A glutamate surrounded by aromatic side chains marks this site on the target, the pyrimidine/purine nucleoside phosphorylase of Cellvibrio japonicus. The binder is a 115-residue nanobody. Nothing here is measured: all structures and outcomes are computed predictions.

Target sequence: MFKVNEYFDGAVKSIAFQTETLPATVGVMAKGSYEFGTSQKEYMTVVSGSLTVVLPGSDKAETFTQGQTFIVEANQRFNVTADVESSYLCCYE

Starting nanobody: QLQLVESGGGLVQAGGSMRLSCAASRNIDVFLVGWHRQAPGKQRELVAKILLEYTKYADSVKGRFTISRDNTKNTVYLQMNSLKVEDTAVYYCAASLPHRIWSYWGQGTQVTVSS

Here is the predicted structure of the unmutated complex.
């Protein structure tokens, strides 16, 4: 049975599953801004909506929309803004 | 709240084997779990991790260490074979949910490898 992970008082929720290669989560974010951390490398792909991200070591925001992927190395913190209600796939390595 | 308790450490001769256990206070099926170690005067390093069925190892321990989990016992193991003096360290179990830095840590268990 799949379990729902909750973050930020339920504003972000995800479900973990194993792909053929990497473990992954599929998730949703309410419109808002969130600080994420990483214990693993994360490959974040926007499924629907718009995520604006200040990546580690960057001073500029970048916006990712459907089908686009950004990568965050392990042991980082970064800010994500869901510009609208959004969904994503994240793979972990 | 998640608590982690390591066990199984101790003294072992070089070339020997040892299994560490990390018992969790609740279900950890969807947590990333990792074994870290810190030798005296060194920075703590990740030696093995497991998330779902995916495992990964530091180059220094590949082929010698195996991480595994038993979700029915909420326990993660580190099997350490062909131990070397340089494997001497305090070994820590750590866990996190996705999108988090390592959030939960055990108190550590000492592993000492004598020549």
């Amino acid at each position: 049975m799949f379990k729902v992970n909750e973050y930020f008082d339920g504003a972000v929720k995800s479900i973990a599953f194993q792909t053929e290669t990497l473990p992954a989560t599929v998730g949703v974010m309410a419109k808002g801004s969130y600080e994420f951390g990483t214990s693993q490398k994360e490959y974040m792909t926007v499924v629907s909506g718009s995520l604006t991200v200040v990546l580690p070591g960057s001073d500029k925001a970048e916006t990712f929309t459907q089908g686009q992927t950004f990568i965050v190395e392990a042991n980082q913190r970064f800010n994500v803004t869901a510009d609208v209600e959004s969904s994503y796939l994240c793979c972990y390595e | 709240q998640l608590q982690l308790v390591e066990s199984g450490g101790g003294l072992v001769q070089a070339g020997g084997s040892m299994r560490l256990s990390c018992a969790a206070s609740r279900n950890i099926d969807v947590f990333l779990v990792g074994w870290h170690r810190q030798a005296p005067g060194k920075q703590r390093e990740l030696v093995a991790k497991i998330l779902l069925e995916y495992t990964k190892y530091a180059d220094s321990v590949k082929g010698r260490f195996t991480i595994s989990r038993d979700n029915t016992k909420n326990t993660v193991y580190l099997q350490m074979n062909s131990l070397k003096v340089e494997d001497t360290a305090v070994y820590y179990c750590a866990a996190s949910l996705p999108h988090r830095i390592w959030s939960y840590w055990g108190q550590g268990t000492q592993v000492t490898v004598s020549s």

Numbering runs sequentially along each chain and follows no antibody scheme. The glutamate is target E42, and it faces the binder's CDR3 loop. All substitutions are in the binder, and the starting design is the first running best.

## Candidate 1: R100S

R100S essentially leaves predicted binding as it was. Serine gives up this CDR3 arginine's contact with target Y7 but keeps the hydrogen bonds to target G37 and S39. Those bonds use the binder's backbone, which probably explains the tolerance. The starting design stays.

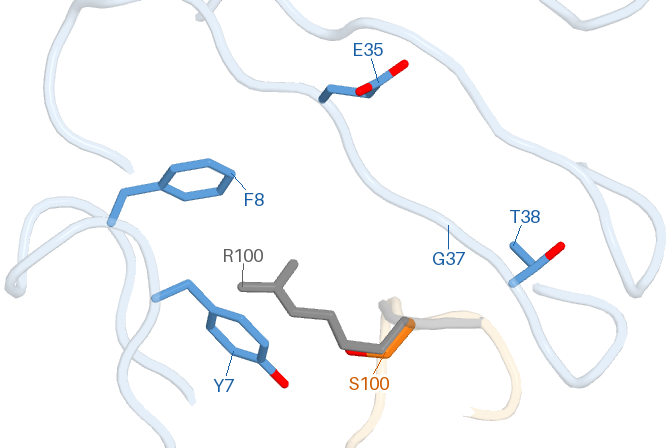
R100S near target Y7 and G37, with the old side chain gray, the new one orange and target residues blue. In every panel, a dashed line is a polar contact in that particular model; a bond that most other predictions lack is treated as absent in the text.

## Candidate 2: L51F

After L51F, predicted affinity is higher. The CDR2 leucine lies against target P23 and Y92, and phenylalanine keeps both while reaching target Q40. A flat ring plausibly fits the proline and tyrosine surface better. L51F enters the running best.

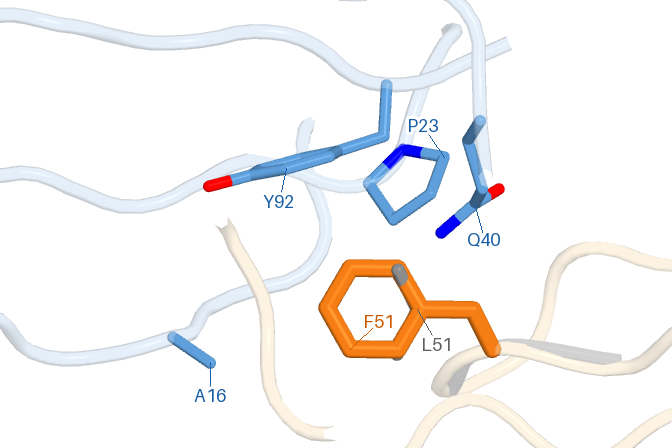
L51F beside target P23, Q40 and Y92.

## Candidate 3: I101G/W102F

Relative to the running best, I101G/W102F lowers predicted affinity. In CDR3, glycine loses isoleucine's packing against target G37 and R77, and phenylalanine only grazes target S39, where tryptophan rested. Binder H99 also loses its hydrogen bonds to target E42 and Y92. Either substitution could be responsible, and neither is kept.

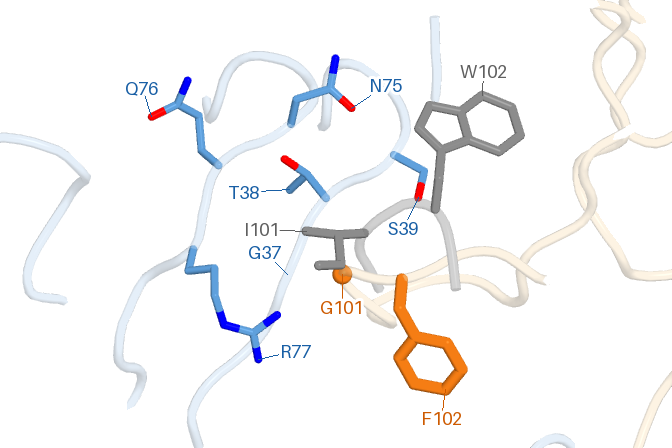
I101G/W102F near target G37, S39 and R77.

## Candidate 4: P98Y/H99N

In the P98Y/H99N variant, the modelled interaction is greatly weakened. Beforehand, binder P98 rests on target T25 and Y92, while its CDR3 neighbour H99 hydrogen-bonds to target E42, Y88 and Y92. The variant cannot be placed reliably, so its contacts offer no explanation. The pair is dropped.

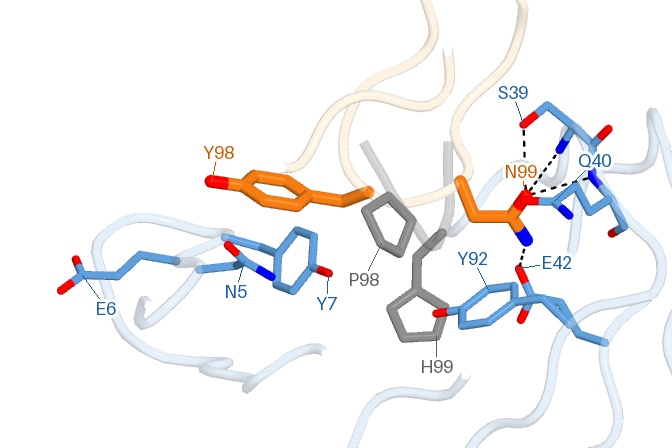
P98Y/H99N with target Y7, E42 and Y92.

## Candidate 5: L97E/R100S

Under L97E/R100S, the interface is expected to become neither stronger nor weaker. CDR3 position 97 only skims the target near Y7 as either leucine or glutamate, so the new charge probably has little to interact with. Serine again preserves the backbone bonds of position 100. The running best is unchanged.

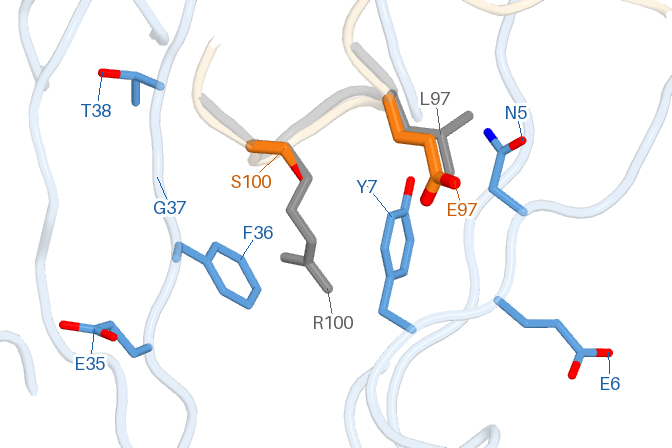
L97E/R100S near target E6, Y7 and G37.

## Candidate 6: L52A

The effect of L52A is to reduce predicted binding. This CDR2 leucine covers target A16, F17, Q18 and P23, whereas alanine scarcely reaches the last two. Binder E53 also loses its hold on target Q18. The likely cost is a largely nonpolar patch left uncovered, and leucine stays.

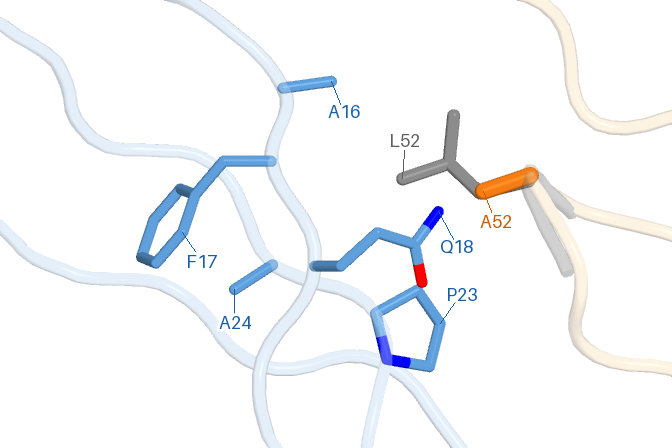
L52A against target A16, F17, Q18 and P23.

## Candidate 7: Y54G/I101L

After Y54G/I101L, predicted affinity is slightly higher. In CDR2, glycine gives up tyrosine's packing against target L22, P23 and E93. In CDR3, leucine keeps target G37 and R77 and adds T38 and N75. The small gain cannot be assigned to either substitution, and both join the running best.

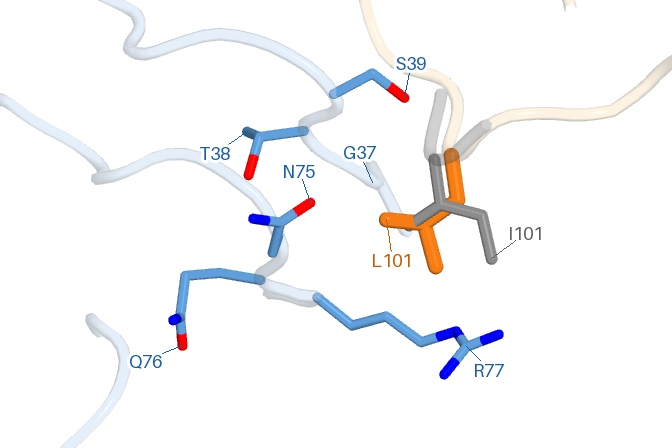
I101L among target G37, T38, N75 and R77.

## Candidate 8: L52W

Against the running best, L52W lowers predicted affinity. Tryptophan keeps target A16 and F17 and adds F2 and Q18, but leaves P23, and binder E53 loses its backbone bond to target Q18. Since alanine also fares worse, the patch seems to suit a mid-sized side chain. Leucine is retained.

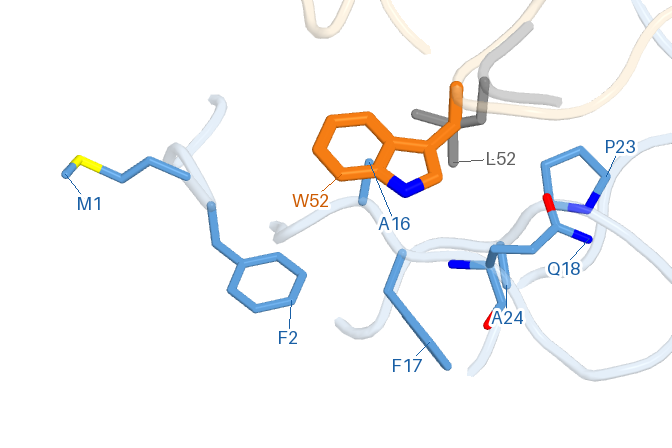
L52W with target F2, A16, F17, Q18 and P23.

## Candidate 9: E53Q

In the E53Q variant, the modelled interaction is preserved. Both residues at this CDR2 position lie against target Q18 and bond to it through their backbone, so the negative charge appears dispensable. The substitution is not carried forward.

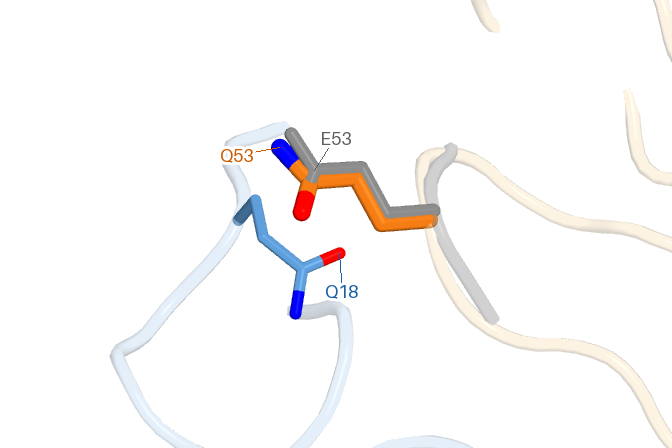
E53Q beside target Q18.

## Candidate 10: H99L

Under H99L, the interface is predicted to become far weaker. Leucine still touches target F36 and Y88 and keeps the backbone bond to G37, but its side chain cannot hydrogen-bond to target E42, Y88 or Y92. Despite its aromatic lining, this pocket apparently needs a polar partner. Histidine stays.

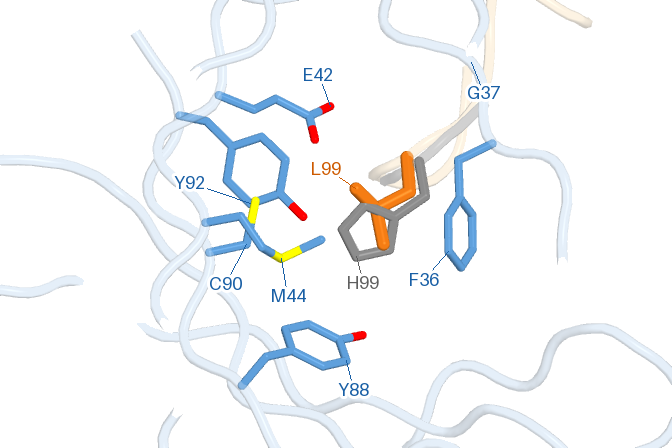
H99L among target F36, E42, Y88 and Y92.

## Candidate 11: L32V

L32V gives predicted binding a slight boost. This CDR1 leucine touches target S39 and Q40, and valine touches only Q40. Binder S96 regains a hydrogen bond to target S39, perhaps because the shorter side chain leaves CDR3 room to settle. L32V joins the running best.

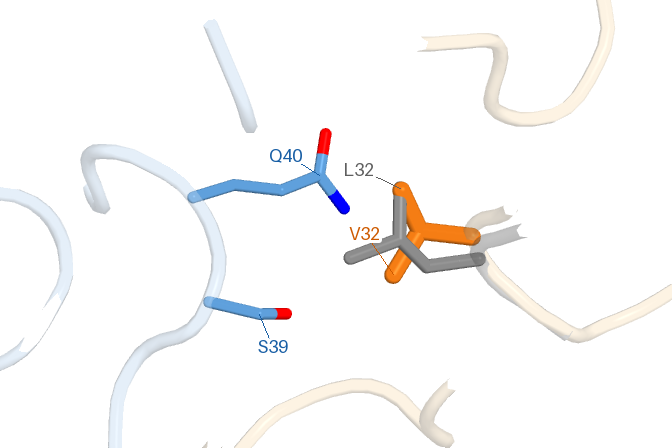
L32V next to target S39 and Q40.

## Candidate 12: V30D/R100V

After V30D/R100V, predicted affinity is about the same. In CDR1, aspartate turns a marginal contact into a hydrogen bond to target N5 and packing against A16. Valine at binder position 100 keeps arginine's backbone bonds and its contact with target Y7. The added contacts bring no clear net gain, and the pair is set aside.

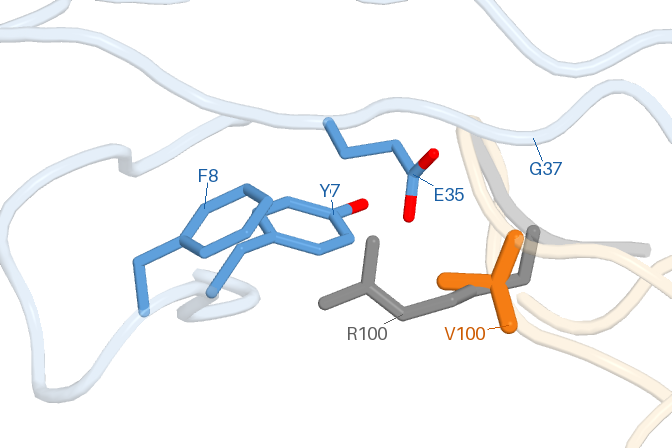
R100V near target Y7 and G37.

## Candidate 13: H99W

With the running best as the baseline, H99W lowers predicted affinity. Tryptophan reaches further, to target M29 and M44, and still hydrogen-bonds to E42 and Y92, but loses the bonds to target G37 and Y88. Its ring NH may replace part of histidine's role while its bulk displaces the backbone. Histidine is retained.

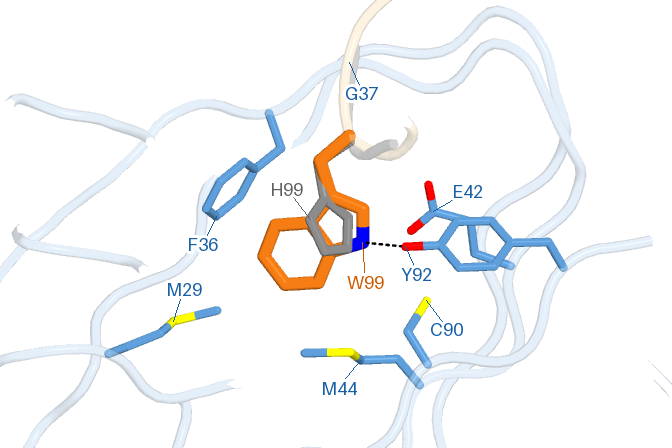
H99W among target M29, E42, M44 and Y92.

## Candidate 14: L101I

In the L101I variant, the modelled interaction holds steady. Isoleucine loses target N75 but keeps G37 and R77, so either isomer seems adequate here. That cautions against crediting leucine alone for the gain in candidate 7. The running best keeps leucine.

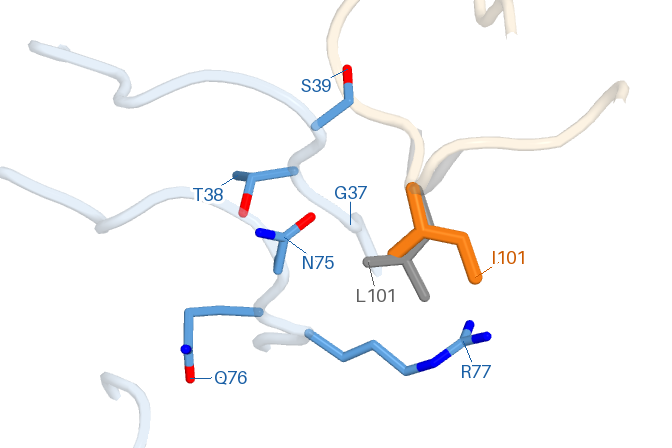
L101I beside target G37, N75 and R77.

## Candidate 15: F51L/R100S

Under F51L/R100S, the interface is expected to weaken. Serine again loses target Y7, while leucine touches the same target residues as phenylalanine: P23, Q40 and Y92. The single substitutions in candidates 1 and 2 point to the lost ring as the likelier cause, though the contacts do not show why. Neither change is kept.

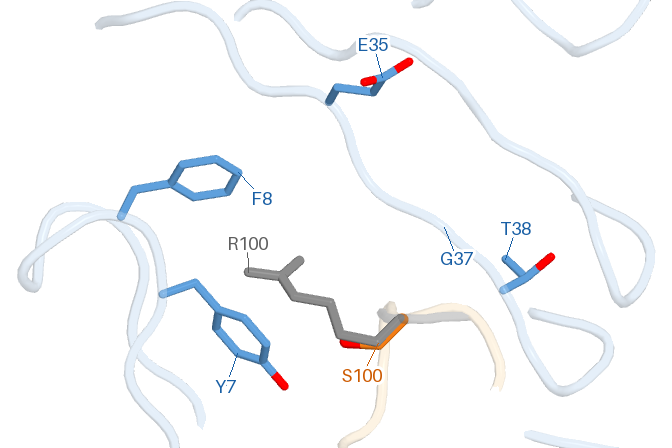
R100S with target Y7, G37 and T38.

## Candidate 16: G54I/L101Y

G54I/L101Y sharply reduces predicted binding. Isoleucine settles against target Q18 and P23, which glycine only brushed, and binder E53 loses its contacts with Q18. Tyrosine keeps target N75 but leaves G37 and R77. Crowding at either site is possible, but the two effects cannot be separated. Both are dropped.

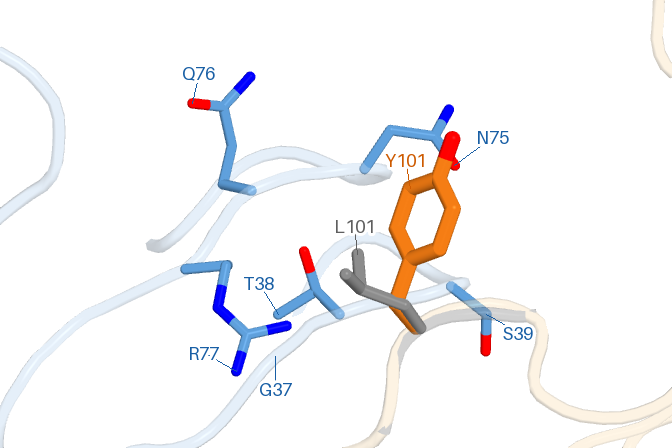
L101Y near target G37, N75 and R77.

## The overall best

Candidate 11 is the best design, carrying L32V/L51F/Y54G/I101L. It is predicted to bind far better than the start, and its interface is modelled with confidence.

Final sequence: QLQLVESGGGLVQAGGSMRLSCAASRNIDVFVVGWHRQAPGKQRELVAKIFLEGTKYADSVKGRFTISRDNTKNTVYLQMNSLKVEDTAVYYCAASLPHRLWSYWGQGTQVTVSS

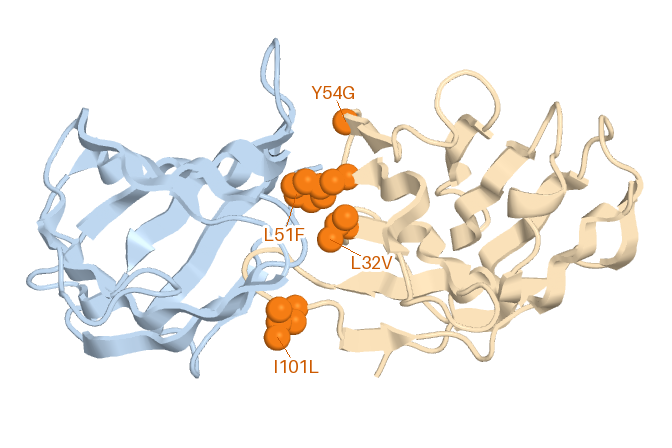
The final complex, with the target pale blue, the binder pale orange and side chains that differ from the start as orange spheres.

## What this target wants

Above all, the predictions favor histidine at binder position 99, where a compact polar ring bonds to target E42, Y88 and Y92. Beside it, binder P98 rests on target T25 and Y92, and position 100 bonds through its backbone to target G37 and S39, accepting several side chains. Leucine or isoleucine suits position 101.

In CDR2, the predictions favor phenylalanine at 51, against target P23 and Y92, and leucine at 52, over target A16 and F17. Valine has a slight edge at CDR1 position 32. Glycine is accommodated at 54, and charge seems to matter little at 53, 97 or 100.

The substitutions to avoid, on these predictions, are a purely nonpolar or oversized residue at 99 and a much smaller or larger one at 52. Glycine and tyrosine at 101 are also suspect, although each appears only alongside another substitution.